Side-chain changes in a minibinder against a Streptomyces DsbA family protein

The chemical problem at this site is that acidic side chains, exposed hydrophobic groups and loop backbone all lie close together. A binder has to cover the greasy parts while compensating any polar group it pulls away from water. The target is a DsbA family protein from Streptomyces, and the binder is a helical miniprotein of 64 residues. All structures and outcomes here are computed predictions of the interface, not measurements.

Target sequence: MSDSSAAPVVLDVWCELQCTDCRTALSDLRALRARFGDRLEFRLRHFPLEKHKHAFAAAQAAEEALAQGRGWEYVEAVLTRVEELDREGEPFLVRVARELGLDAEEFDTALIDGRHILIVDADQAEGKAIGVSGTPTYVIGGERLDGGRSQEGLRERVEEITGRLLAG

Starting binder, which is the first lead: QQLYDLYRQAKSKEEAIRAFEELERMSEGKRRKKAAAIREYLESTPDSEDPAAVKAEVVDILQQ

1. The first change is R31N. Binder R31, in helix 3, forms salt bridges with target E90 and D108 and rests against target I112. One would expect the R31N variant to bind far more weakly than the starting design. The model cannot place it reliably on the target. Asparagine is short and neutral, so it probably supplies neither the charge nor the reach these acids call for.

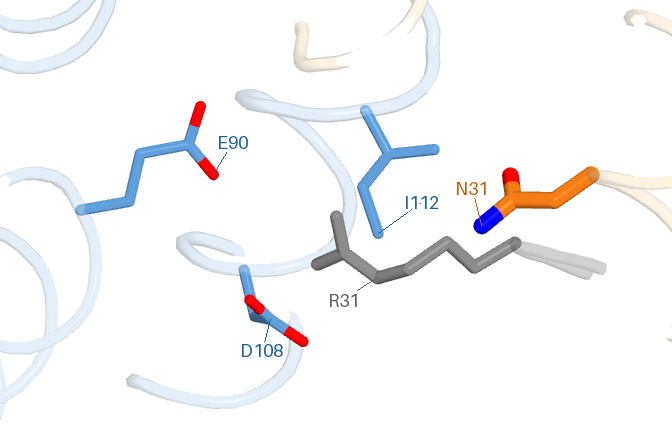
R31N near target E90, D108 and I112, with the old side chain in gray, the new one in orange and target residues in blue. Dashes in these pictures mark polar contacts in a single prediction; some don't hold up in repeat predictions, and the text doesn't count them.

2. Q63N shortens a binder glutamine in helix 4 that hydrogen-bonds to the backbone of target G114. When Q63N is modeled, the complex is strongly destabilized. No dependable binding geometry emerges. The amide is retained, which suggests that its distance from the helix matters.

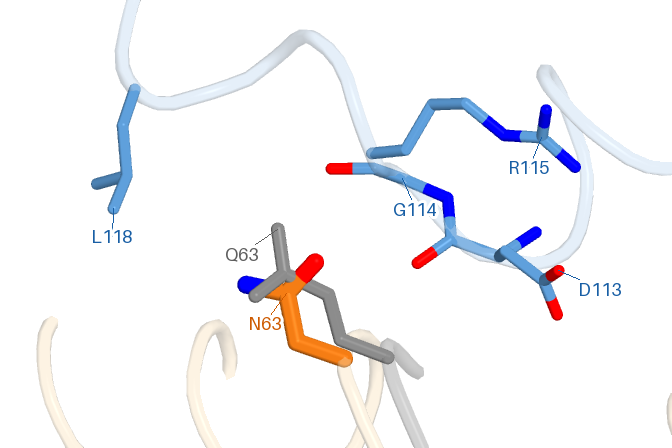
Q63N beside target D113, G114, R115 and L118.

3. Q9D alters binder helix 1, where the glutamine hydrogen-bonds to the backbone of target K53. The predicted call on Q9D: much worse. The variant's placement is uncertain. Aspartate cannot donate a hydrogen bond to a backbone carbonyl, and it brings negative charge toward the loop carrying target E50, so either feature could be responsible.

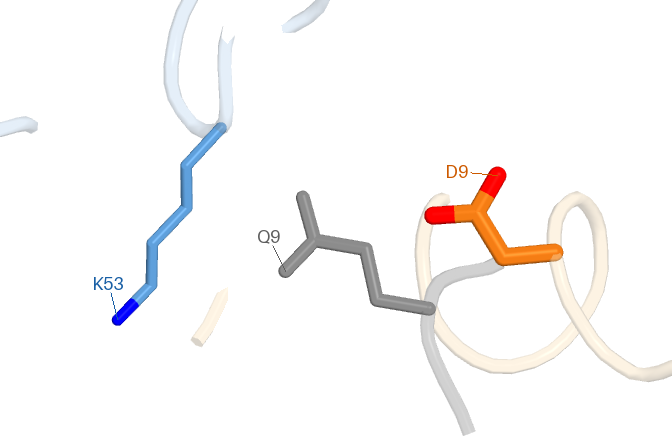
Q9D beside target K53.

4. V59I adds a carbon to a binder helix 4 residue that sits against target I117. The modeled complex suggests that V59I tightens binding relative to the starting design. Isoleucine meets the same partner and plausibly fills the space beside it more completely, shielding more hydrophobic surface from water. The V59I variant becomes the current lead.

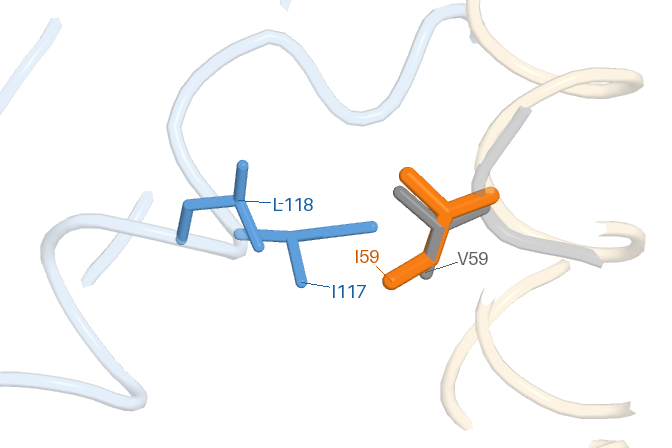
V59I with target I117 and L118.

5. K34N replaces a lysine in binder helix 3 that pairs with target D113. The binder bearing K34N is predicted to engage the target far less tightly than the current lead does. It has no convincing docked arrangement. The likely cost is the salt bridge, which a short neutral amide cannot reproduce.

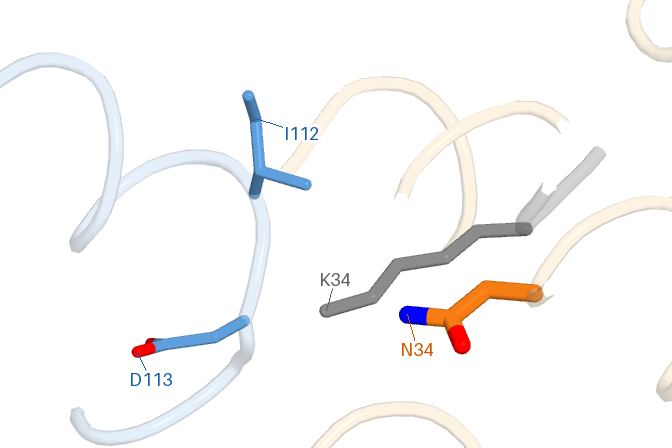
K34N with target I112 and D113.

6. Q2T falls in the binder's N-terminal loop. Q2 lies against target A57 and E90, hydrogen-bonds to E90 through its own backbone, and also bonds to the backbone of target L111. One would expect the Q2T variant to bind more tightly than the current lead. Threonine keeps only the packing and backbone bond with E90, so the contacts do not explain the gain. A shorter side chain may give up less freedom on binding. Q2T is carried forward with V59I.

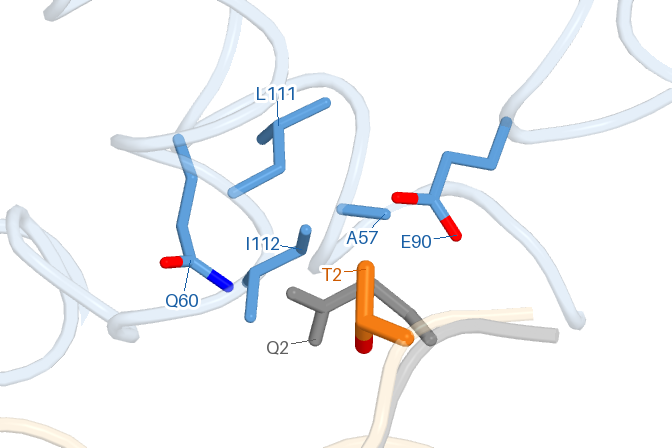
Q2T among target A57, Q60, E90, L111 and I112.

7. Q1N shortens the binder's first residue, which only grazes target K53 and E90. When Q1N is modeled, the complex is essentially unaffected. Asparagine brushes the same residues and target H54, apparently trading one marginal contact for another. The lead keeps Q1.

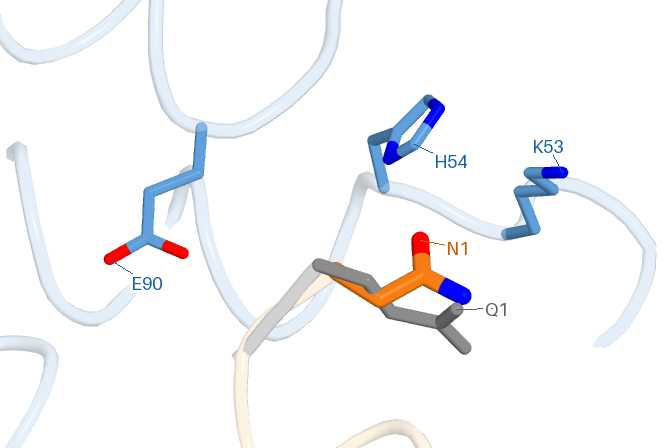
Q1N near target K53, H54 and E90.

8. L62H is in binder helix 4, where leucine makes faint contact with target I112, D113 and I117. The computed verdict on L62H: much worse. The variant cannot be docked with confidence. A polar ring may be unwelcome beside these isoleucines, or the leucine may help hold the binder's own helices together. Light contact does not guarantee that a position is free to vary.

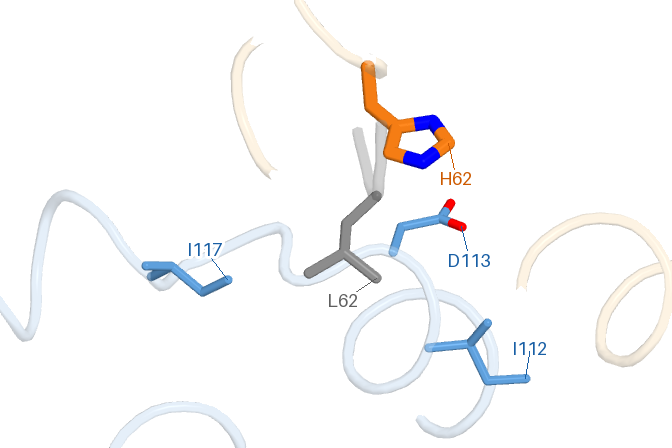
L62H laid onto the earlier design's pose, with target I112, D113 and I117.

9. Q63R puts a long cation in place of the binder glutamine that bonds to the target G114 backbone. The modeled complex suggests that Q63R greatly loosens binding versus the current lead. Arginine gives up that bond and leans on target L118, while binder K30 and K34 lose their salt bridges to target D113. Those losses on another helix suggest that position 63 helps seat the whole binder.

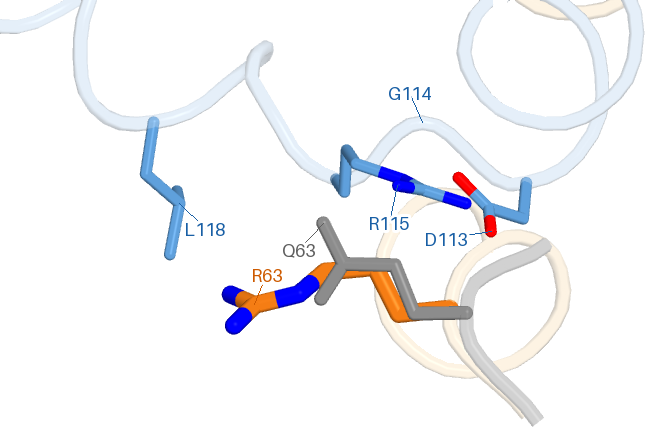
Q63R with target D113, G114, R115 and L118.

10. K30R exchanges one cation for another in binder helix 3, where the lysine lies against target I112 and pairs with target D113. The binder bearing K30R is predicted to engage the target more tightly than the current lead does. Arginine retains both interactions. Its flat guanidinium group may offer better hydrogen-bond geometry to the carboxylate and a broader surface for packing. K30R joins Q2T and V59I in the lead.

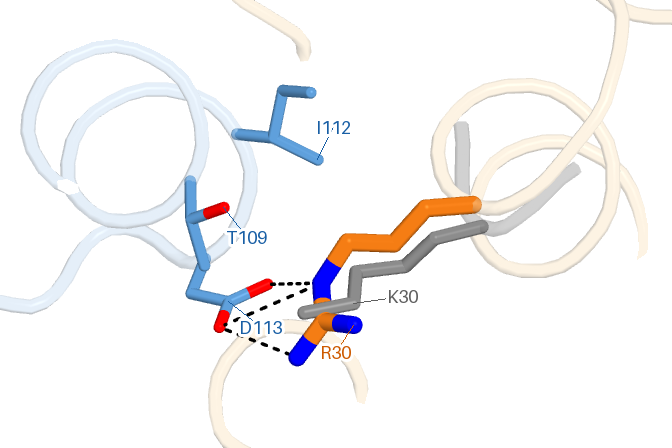
K30R with target T109, I112 and D113.

11. Q63N is tried on this updated lead, again replacing the binder glutamine that reaches the target G114 backbone. One would expect this variant to bind more weakly than the current lead. This time the model shows N63 bonding to the backbones of target D113 and G114, and binder Q1 gains a backbone bond to target E90. The contacts alone do not account for the loss. The shorter amide may reach its partners only at some cost in fit elsewhere.

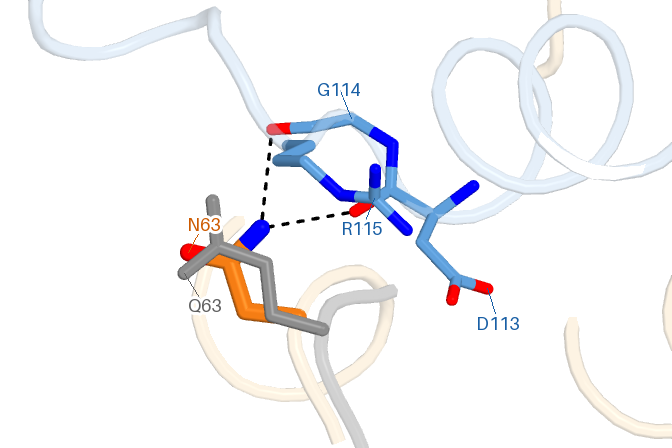
Q63N with target D113, G114 and R115.

12. This round combines L3M+Q9E+I59T+L62Y. In binder helix 1, L3 skims target I112 and Q9 bonds to the target K53 backbone. In helix 4, I59 sits against target I117, and L62 lightly meets target I112, D113 and I117. When the set is modeled, the complex is severely destabilized. No trustworthy arrangement remains, and no single change can be blamed. An acid at 9 and a ring at 62 echo rounds 3 and 8, while threonine makes position 59 smaller and more polar.

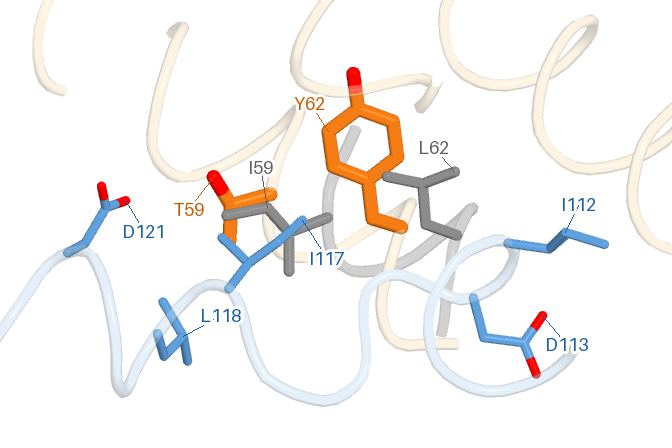
L62Y and I59T with target I112, D113, I117, L118 and D121.

13. R8W places an indole in binder helix 1, where arginine lies against target F56. The predicted call on R8W: much worse. Tryptophan still contacts F56 and adds target E50, so lost packing is not an evident cause. Perhaps the positive charge is useful near this acidic surface, or the rigid ring fits less easily than a flexible chain.

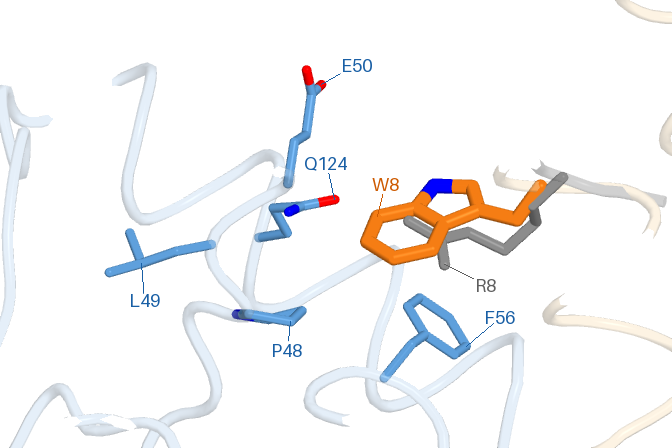
R8W among target P48, L49, E50, F56 and Q124.

14. Y4F removes the hydroxyl from a binder helix 1 tyrosine nestled against target F56 and I117. The modeled complex suggests that Y4F leaves binding about where the current lead has it. Phenylalanine keeps both partners, which implies that the ring does the work and the hydroxyl adds little. Y4 stays.

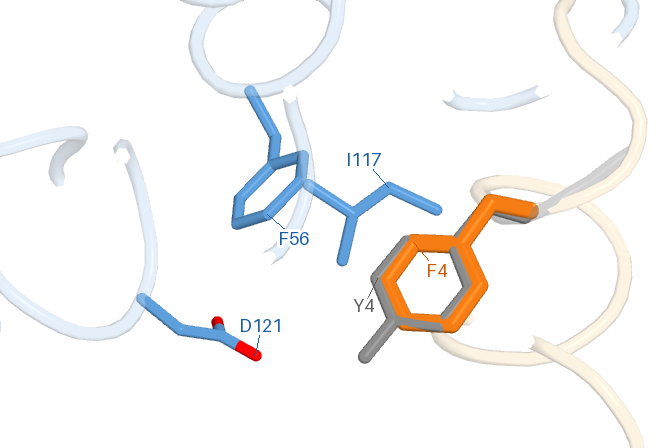
Y4F with target F56, I117 and D121.

15. Next is T2Y+D5W+R8F+K55H. Binder T2 contacts target E90 through packing and a backbone bond, and D5 in helix 1 grazes target K53, F56 and A57. Binder R8 lies on target F56, and K55 in helix 4 pairs with target D121. The binder bearing these changes is predicted to engage the target far less tightly than the current lead does. Its position on the target is unresolved. The added aromatic bulk could crowd the interface, and mostly neutral histidine would be a poor partner for D121, but these effects cannot be separated.

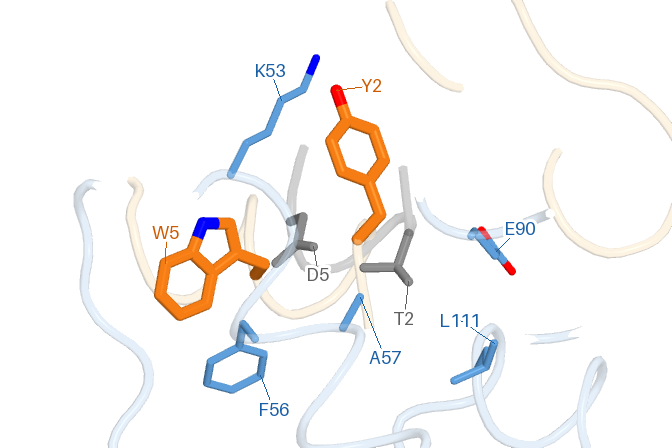
T2Y and D5W with target K53, F56, A57, E90 and L111.

16. T2N replaces the binder loop threonine that touches target E90 and bonds to it through the backbone. One would expect the T2N variant to bind about as tightly as the current lead. Asparagine keeps the backbone bond, meets target A57, and adds hydrogen bonds to E90 and the target L111 backbone. These may merely replace bonds to water. Since threonine and asparagine both appear preferable to glutamine, compactness seems the common feature. T2 is retained.

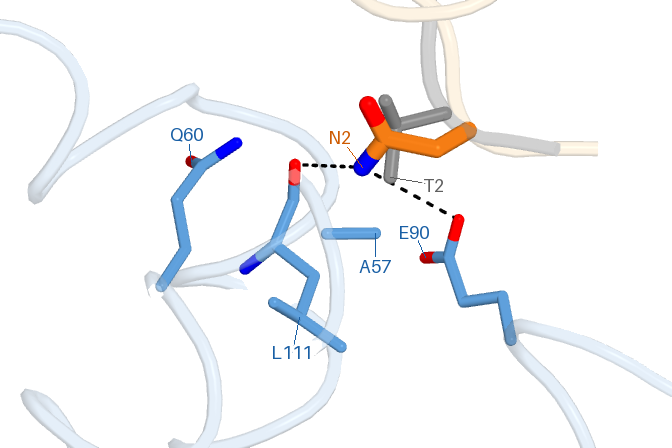
T2N with target A57, Q60, E90 and L111.

17. Q1R introduces a charged side chain at the binder's tip, where glutamine has only glancing contact with target K53 and E90. When Q1R is modeled, the stability of the complex is about the same. Arginine packs against K53 but also brings like charges together, and the effects may cancel. The lead is unchanged.

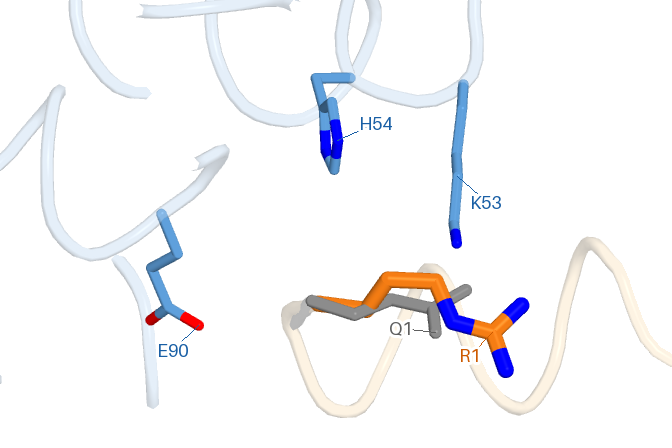
Q1R near target K53, H54 and E90.

18. This round combines Q1M+Q9R+F20L+L23K. Binder Q1 brushes target K53 and E90, Q9 bonds to the K53 backbone, and F20 and L23 in helix 2 have no persistent contact with the target. The computed call on the combination: better. M1 and R9 both rest against target K53, and R9 hydrogen-bonds to the backbone of target E50, while L20 and K23 still make no lasting contact. Methionine may provide packing without charge repulsion, and arginine remains a hydrogen-bond donor, unlike the acids tried at 9. No change is isolated, however, and the helix 2 pair could act through the fold. All four are kept.

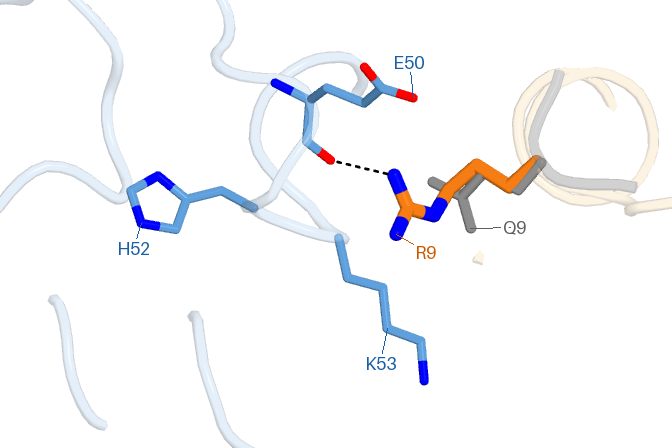
Q9R with target E50, H52 and K53.

The best design overall is the one from round 18, carrying Q1M+Q2T+Q9R+F20L+L23K+K30R+V59I. Its interface is modeled with confidence, and it is predicted to bind far better than the starting design.

Final sequence: MTLYDLYRRAKSKEEAIRALEEKERMSEGRRRKKAAAIREYLESTPDSEDPAAVKAEVIDILQQ

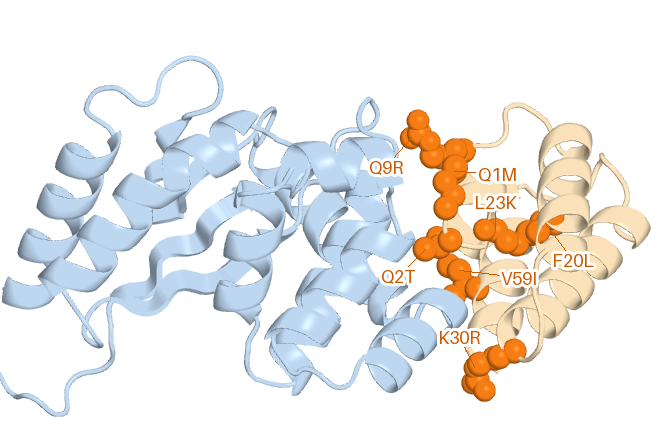
The final complex, with the target in pale blue, the binder in pale orange and side chains that differ from the start as orange spheres.

For this target, the predictions favor long cations facing the acids. Binder R31 pairs with target E90 and D108, and binder R30 and K34 pair with target D113, while R30 and R31 also cover target I112. Arginine is preferred to lysine at 30. Binder K55 pairs with target D121, although it is never tested alone.

The hydrophobic patch at target F56 and I117 is best served in these models by tyrosine or phenylalanine at binder position 4, arginine at 8 and isoleucine at 59, with leucine kept nearby at 62. The target's loop backbone appears to favor hydrogen-bond donors of suitable length, namely glutamine at binder position 63 and glutamine or arginine at 9. Binder position 2 suits a compact polar residue, and position 1 is tolerant.

The predictions argue against short neutral replacements at binder positions 31 and 34, an acid at 9, tryptophan at 8, histidine at 62, and asparagine or arginine at 63. They favor modest refinements of existing contacts, and they show that an extra hydrogen bond or a larger side chain need not mean tighter predicted binding.